Biochemist: The target is response regulator aspartate phosphatase from the Bacillus cereus group.

Target sequence: MSEFLSEKHQKVYALRNMIEVYIELKDWKNVNKVMNEAFHFLSIYDVPIAHVQLYGLKAKIFNIRGDYYEYEKNMQKAIEVGVEKKQHRLVAELSYELGNFYNENRSYKLSAKYFKISAENKMD

Starting minibinder: SDDDEELEEEVDRIVRQFKNPIVARIAKAAARVGMRRGASKEEVIQYVLFVKDVQSSTNEKQALALANQFLNLVRRRNGDDDDDDD

In silico complex, binder last:
């Protein structure tokens, strides 16, 4: 792939980078503001990789703040969107992480489900 | 690892020399994000030194723009935003 990216990719990747910086700063007000801007942008412009990554970042925020119910929901959503948009590498990575989460919480049926999804997305 | 700790300490040493605390916090945060993305020691140090050189004339928005440029360089080199499948 050439180094050139379309303006829509450049914009949403900038918003993603800003969210990651604000998470590091624990600036939750700006995290929420930029996250809302990013999802609004993605409701208009289809950038599949960024769409999946933003749900992953949303889950990360909930994990940092100890809301494991919302972490789980957003990880599931990220994987769902990743499958829909055929983002196999991201699906494999997210599913492996979520499988480990379920394993550590002794939810072995769900753990096996997501480890299977992870393996399937490494094998085309 | 020892290399990661040494790099974080060097980043801390550089950003503590900043006179602009908002820019210092952003530069440190972006450096840490870059390190997690696999940025080299040279890339991280060059970024924070560049921001140090311009930080007295840099506001928060401009500091975020510099952070974005740095993180895009790391992202693109490591293939995190691979468009080959599109």
């Amino acid at each position: 792939m050439s180094e050139f990216l379309s303006e829509k990719h450049q914009k949403v990747y900038a918003l993603r980078n800003m969210i990651e910086v604000y998470i590091e700063l624990k600036d939750w007000k700006n995290v929420n503001k930029v996250m809302n801007e990013a999802f609004h942008f993605l409701s208009i412009y289809d950038v599949p990789i960024a769409h999946v990554q933003l749900y992953g970042l949303k889950a990360k925020i909930f994990n940092i703040r100890g809301d494991y119910y919302e972490y789980e929901k957003n990880m599931q959503k990220a994987i769902e969107v990743g499958v829909e948009k055929k983002q196999h590498r991201l699906v494999a990575e997210l599913s492996y992480e979520l499988g480990n989460f379920y394993n550590e919480n002794r939810s072995y049926k769900l753990s096996a489900k997501y480890f299977k999804i992870s393996a399937e997305n490494k094998m085309d | 690892s020892d290399d990661d700790e040494e790099l974080e300490e060097e980043v801390d040493r550089i950003v503590r020399q900043f006179k602009n605390p908002i820019v210092a916090r952003i530069a440190k945060a972006a450096a840490r994000v870059g390190m997690r993305r696999g940025a080299s020691k040279e890339e991280v140090i060059q970024y924070v030194l560049f921001v140090k050189d311009v930080q007295s004339s840099t506001n928060e928005k401009q500091a975020l723009a510099l952070a974005n440029q740095f993180l895009n360089l790391v992202r693109r080199r490591n293939g995190d935003d691979d468009d080959d499948d599109d």

Structural biologist: All structures and binding effects here are predicted, not measured.

Biochemist: The first variant puts glutamine in place of both Ala29 and Asn68, leucine in place of Asp82 and serine in place of Asp84. Ala29 rests against target Glu24 and Leu25, while Asn68 touches target Ala14 and hydrogen-bonds to Asn17. The aspartates make little contact. Could this cost the binder some grip?

Structural biologist: Yes, the predicted grip loosens greatly, and no reliable binding arrangement emerges. The longer glutamines may crowd the interface, but no edit is isolated.

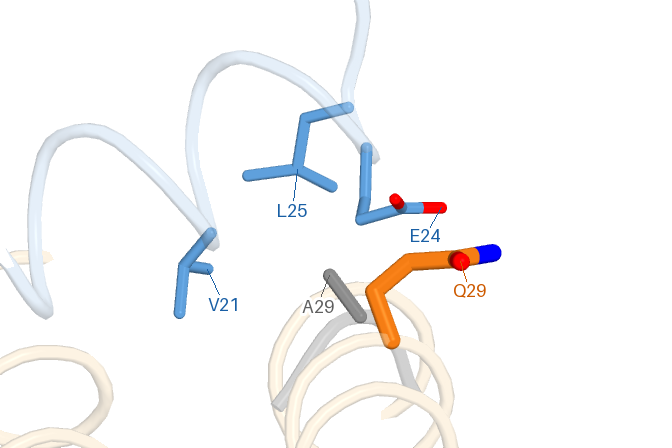
Glutamine (orange) in place of Ala29 (gray), with target Val21, Glu24 and Leu25 (blue). Each close-up shows one of several predicted models, with close polar atoms joined by dashes; the discussion ignores those that don't recur across predictions.

Biochemist: Binder Arg36 forms a salt bridge with target Glu24, Glu60 hydrogen-bonds to target Tyr22, and Leu71 touches target Asn17. Would methionine in place of Arg36, serine in place of Leu71 and phenylalanine in place of both Glu60 and the unengaged Asp84 destabilise the complex?

Structural biologist: Yes, it is likely destabilised severely. The binder cannot be placed with confidence, perhaps because several contacts go at once.

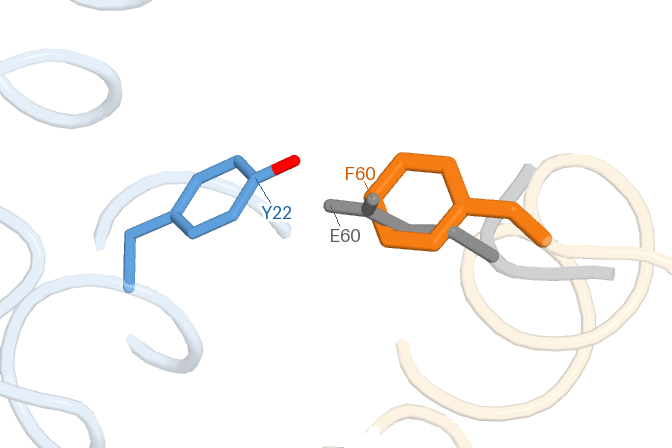
Phenylalanine in place of Glu60 near target Tyr22, overlaid on the parent's pose.

Biochemist: Is tryptophan in place of both Ala67, which has no steady contact, and Asn68, which meets target Ala14 and Asn17, predicted to improve on the parent?

Structural biologist: No, it is a large step backward, with no dependable pose. Two bulky rings probably fit poorly where asparagine makes a compact polar contact.

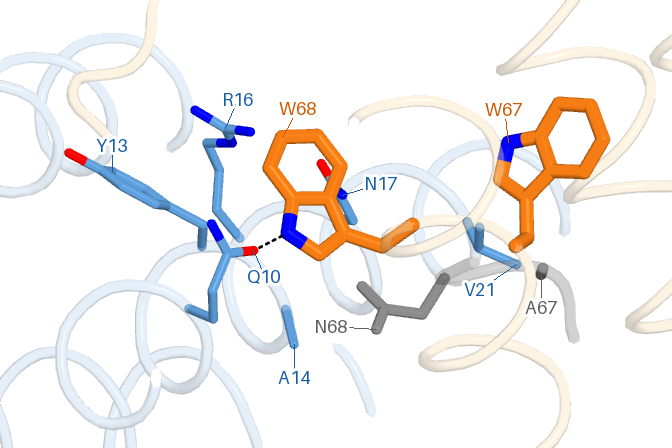
Tryptophan in place of Ala67 and Asn68, with target Ala14, Asn17 and Val21.

Biochemist: Binder Glu60 bonds to target Tyr22, and Arg75 lies against target Tyr13, near the similarly positive Arg16. In which direction do glutamine in place of Glu60 and alanine in place of Arg75 push binding?

Structural biologist: Nowhere much; predicted binding stays put. The new residues only graze target Tyr22 and Arg16, and binder Leu64 leaves Tyr22. Relief from charge repulsion may offset the lost contacts.

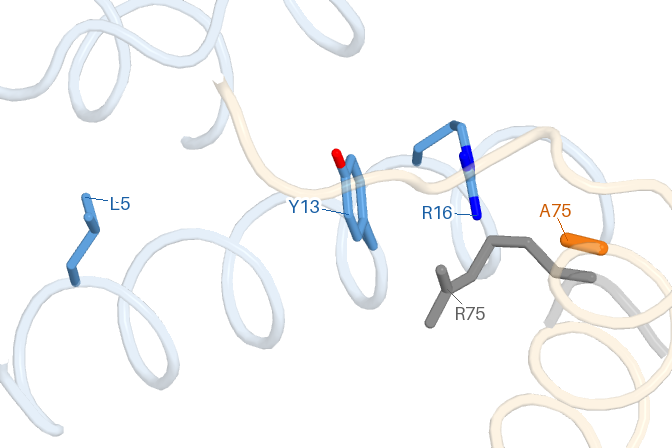
Alanine in place of Arg75, with target Tyr13 and Arg16.

Biochemist: Binder Asn72 hydrogen-bonds to target Asn17, and Asp81, in the tail loop, pairs with target Arg16. Is complex formation favoured or disfavoured by serine in place of Asn72 and isoleucine in place of Asp81?

Structural biologist: Neither, by prediction. Ser72 keeps the hydrogen bond, while Ile81 just brushes target Ile49. The salt bridge appears dispensable.

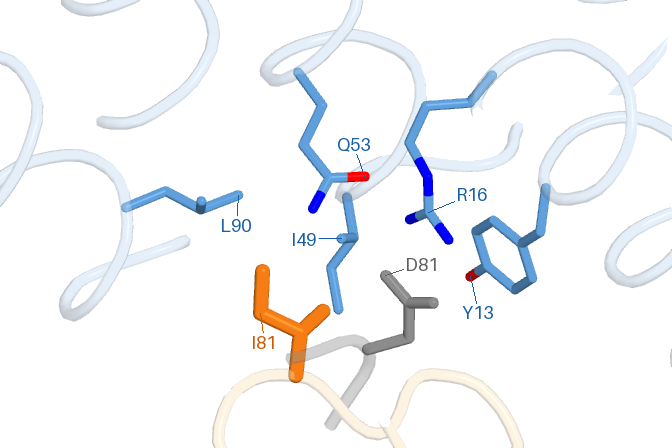
Isoleucine in place of Asp81, with target Arg16 and Ile49.

Biochemist: Tyrosine in place of Arg75 and methionine in place of Asp81, both neighbours of target Arg16: good idea or bad idea for binding?

Structural biologist: Good idea; predicted affinity rises, and this becomes the parent. The binder shifts, with Tyr75 lying against target Arg16 and hydrogen-bonding to Glu20, and Met81 against target Tyr13. Replacing a repelling charge and covering an aromatic ring could both help, though their shares are unknown.

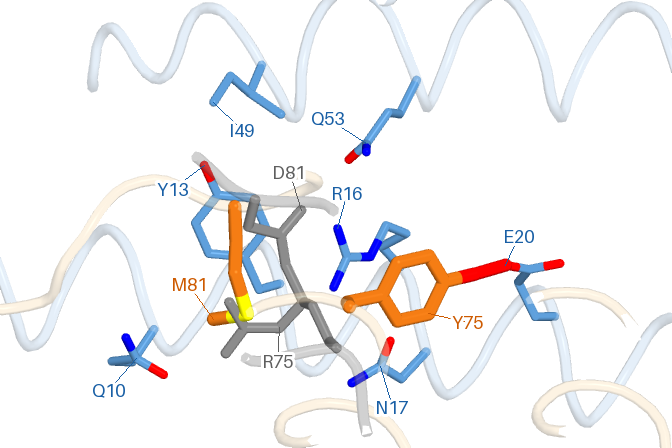
Tyrosine in place of Arg75 and methionine in place of Asp81, with target Tyr13, Arg16 and Glu20.

Biochemist: In binder helix 2, Arg25 touches target Leu25, and Val33 touches target Glu20 and Glu24. Could glutamate in place of Arg25 and isoleucine in place of Val33 weaken the grip?

Structural biologist: No, the modelled grip stays about the same. Ile33 reaches target Val21, as do binder Ile26 and Leu64, but Glu25 scarcely meets target Leu25, and binder Arg36 loses a salt bridge to target Glu20. Gains and losses may cancel.

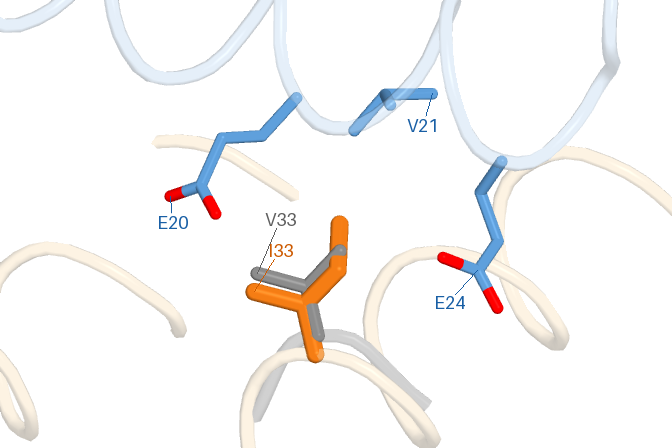
Isoleucine in place of Val33, with target Glu20, Val21 and Glu24.

Biochemist: Binder Asp80 pairs with target Arg89 and makes backbone hydrogen bonds to target Arg16 and Gln53. Would you expect leucine in place of Asp80, with isoleucine in place of Val33, to destabilise the complex?

Structural biologist: No, stability likely stays about level. Leu80 keeps those backbone bonds and trades the salt bridge for contact with target Leu90, while Ile33 again reaches target Val21. Nonpolar packing plausibly compensates for the charge pair.

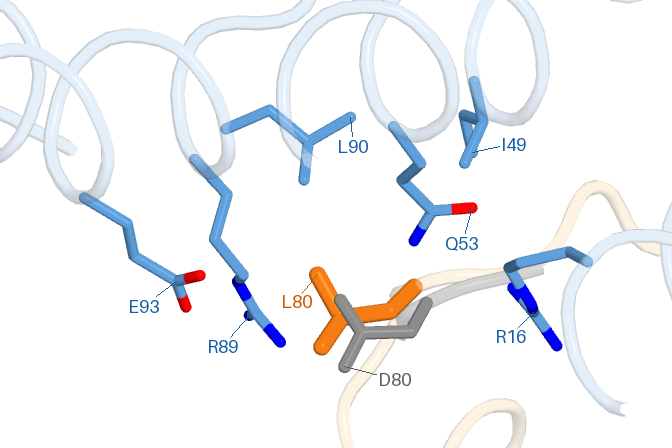
Leucine in place of Asp80, with target Gln53, Arg89 and Leu90.

Biochemist: Take isoleucine in place of Val33 and leucine in place of Asp80 again, adding valine in place of Arg37 and proline in place of Asp82. Arg37 pairs with target Glu20, and Asp82 hydrogen-bonds to target His9 and Tyr13. Is that a predicted improvement?

Structural biologist: Yes, an improvement, and all four edits carry forward. Pro82 nestles against target Tyr13 and Ile49, Leu80 against target Arg89, and Val37 makes no lasting contact. Comparison with the previous variant points to Val37, Pro82 or both. Proline may stiffen the tail while covering a nonpolar patch.

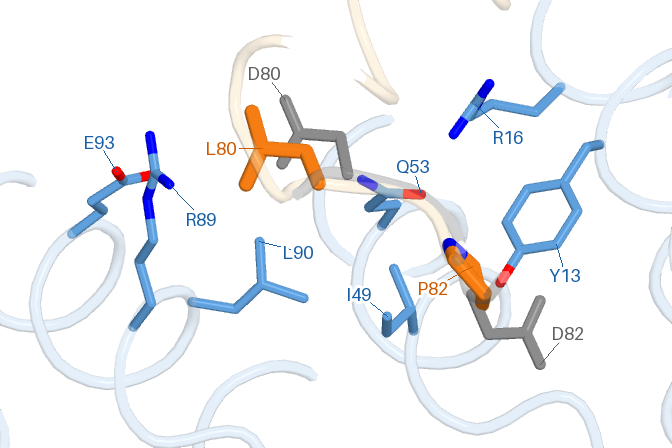
Leucine in place of Asp80 and proline in place of Asp82, with target Tyr13, Ile49 and Arg89.

Biochemist: Binder Ala29 touches target Glu24, and Tyr75 engages target Arg16 and Glu20. Which way do glycine in place of Ala29 and phenylalanine in place of Tyr75 push binding?

Structural biologist: Computed binding hardly moves. Gly29 only skims Glu24, and Phe75 stays against Arg16 without bonding to Glu20. That suggests the ring matters more than its hydroxyl.

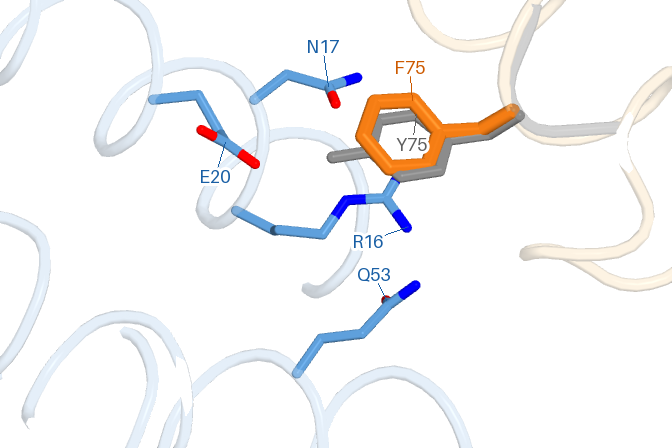
Phenylalanine in place of Tyr75, with target Arg16 and Glu20.

Biochemist: Binder Leu71 sits against target Asn17, and Met81 against target Tyr13. Do phenylalanine in place of Leu71 and arginine in place of Met81 favour or disfavour the complex?

Structural biologist: It is predicted to be strongly disfavoured. Phe71 adds contact with target Val21, but Arg81 lets go of Tyr13, and binder Asn72 and Tyr75 lose hydrogen bonds. A positive charge may be unwelcome near target Arg16, or the ring may disturb its neighbours.

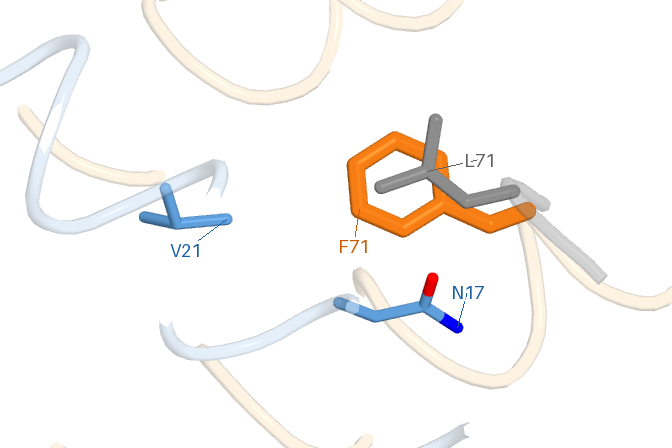
Phenylalanine in place of Leu71, with target Asn17 and Val21.

Biochemist: Consider arginine in place of Ala29, tryptophan in place of Leu64, glycine in place of Ala67 and tyrosine in place of Leu71. Leu64 contacts target Val21, which Ala67 grazes; Ala29 and Leu71 meet target Glu24 and Asn17 respectively. Could the grip suffer?

Structural biologist: Yes, the expected grip loosens sharply, leaving no trustworthy pose. The larger side chains may overfill the interface, and glycine may weaken helix 4.

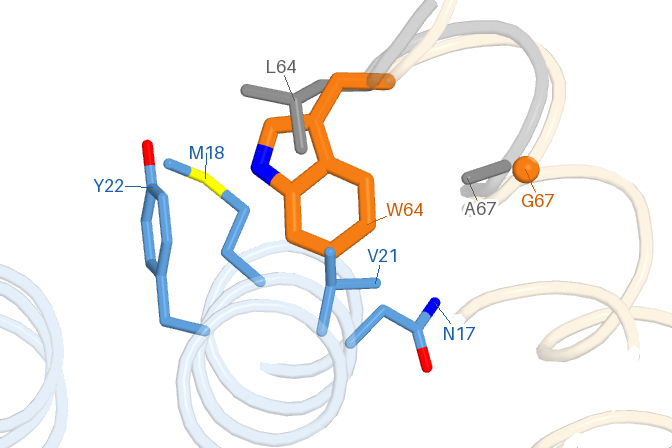
Tryptophan in place of Leu64 and glycine in place of Ala67, overlaid on the parent's pose near target Met18 and Val21.

Biochemist: Binder Arg32 forms a salt bridge with target Glu24, and Met81 covers target Tyr13. Would lysine in place of Arg32 and phenylalanine in place of Met81 destabilise the complex?

Structural biologist: Yes, likely by a lot. Both contacts survive, but binder Asn72, Leu80 and Pro82 lose their respective links to target Arg16, Gln53 and Ile49. A rigid ring may unseat the tail where flexible methionine fits, although lysine could contribute.

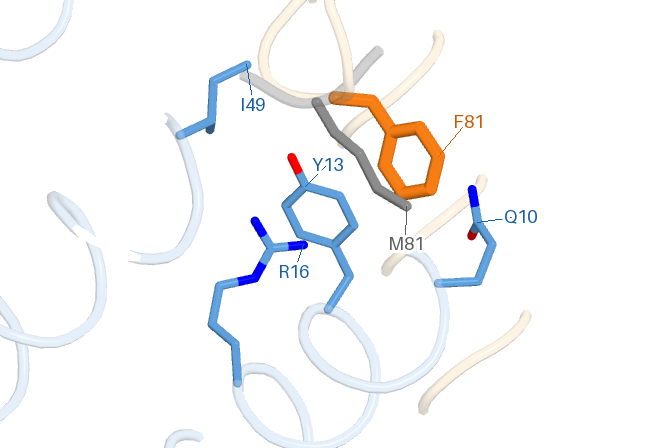
Phenylalanine in place of Met81, with target Tyr13, Arg16 and Ile49.

Biochemist: Binder Ile33 spans target Glu20, Val21 and Glu24, while Leu71 meets target Asn17. Is tyrosine in place of Ile33, with threonine in place of Leu71, predicted to beat the parent?

Structural biologist: No, it is a step backward. Both new residues hydrogen-bond to Asn17, but position 33 leaves Val21 and Glu24, and binder Tyr75 loses its bond to Glu20. Polar groups must shed water to pair, so the new bonds may not repay the lost packing.

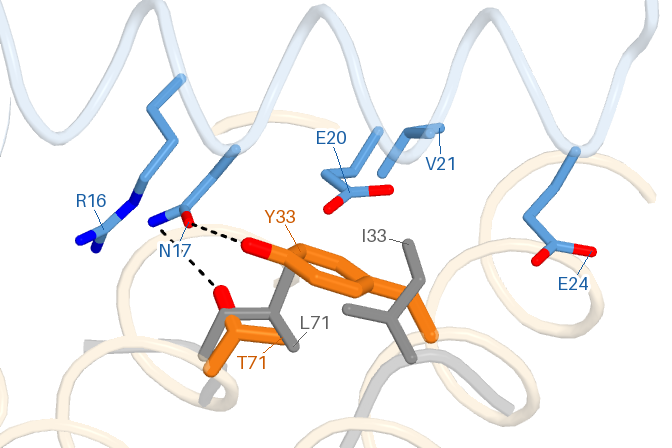
Tyrosine in place of Ile33 and threonine in place of Leu71, with target Asn17, Glu20 and Val21.

Biochemist: Binder Ile26 and Leu64 both lean on target Val21. Where do methionine in place of Ile26 and phenylalanine in place of Leu64 take binding?

Structural biologist: Predicted binding stays roughly where it is. Met26 hardly reaches Val21, while Phe64 settles against target Asn17 and Met18, apparently exchanging one patch of packing for another.

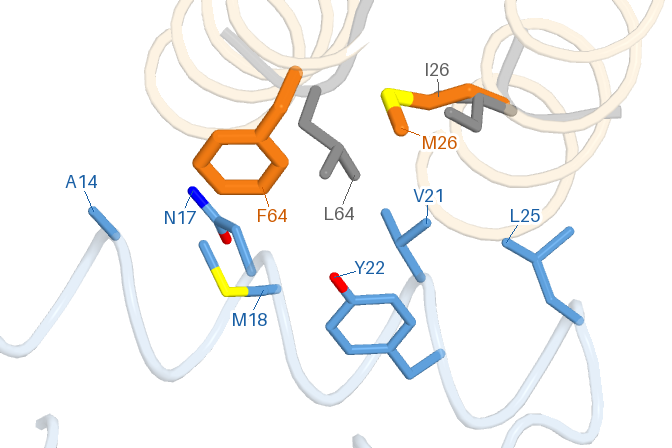
Methionine in place of Ile26 and phenylalanine in place of Leu64, with target Asn17, Met18 and Val21.

Biochemist: Binder Arg32 pairs with target Glu24, Glu60 grazes target Tyr22, Leu64 touches target Val21, and Arg76 has no steady partner. Is the complex favoured or disfavoured by tyrosine in place of both Arg32 and Arg76, aspartate in place of Glu60 and methionine in place of Leu64?

Structural biologist: Heavily disfavoured, in the prediction. The binder shifts, and of the new residues only Met64 engages, against target Met18, Val21 and Tyr22. Losing the Glu24 salt bridge is a plausible cause, but it is not isolated.

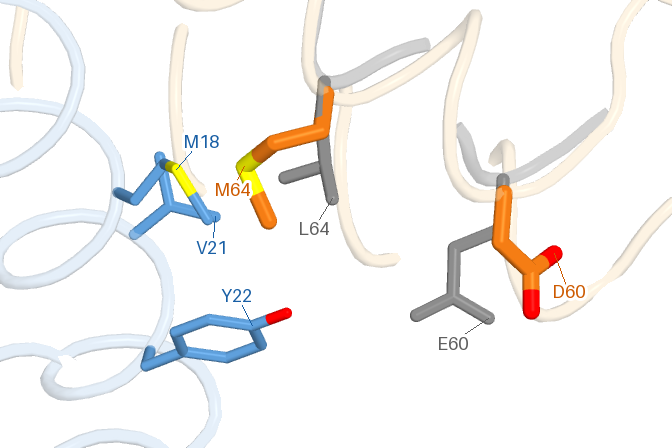
Methionine in place of Leu64 and aspartate in place of Glu60, with target Met18, Val21 and Tyr22.

Biochemist: Which design comes out best?

Structural biologist: The predictions favour the current parent, carrying Ile33, Val37, Tyr75, Leu80, Met81 and Pro82: SDDDEELEEEVDRIVRQFKNPIVARIAKAAARIGMRVGASKEEVIQYVLFVKDVQSSTNEKQALALANQFLNLVYRRNGLMPDDDD

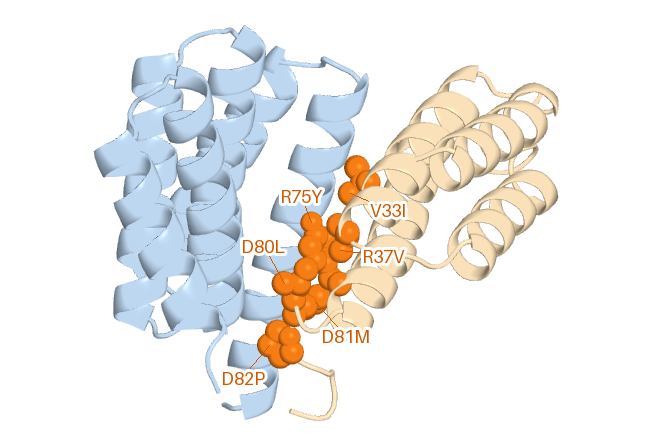
The final complex, with the target pale blue, the binder pale orange and side chains that differ from the start as orange spheres.

Biochemist: So what does this target want from a binder?

Structural biologist: The predictions favour two closely fitting helices and a partly nonpolar tail. On helix 2, that means Arg32 and Arg36 pairing with target Glu24, a small residue at 29, and valine or isoleucine at 33. On helix 4, Asn68 and a small polar residue at 72 hydrogen-bond to target Asn17, Leu71 packs alongside, and an aromatic ring at 75 lies against target Arg16. Position 64 accepts leucine or phenylalanine. In the tail, Leu80 meets target Arg89, while Met81 and Pro82 together cover target Tyr13 and Ile49.

The predictions argue against crowding the helices with bulky residues or replacing binder Arg32, Asn68, Leu71 or Met81, even when the change looks conservative or adds a hydrogen bond. Those edits always come with others, so each position's importance remains an inference.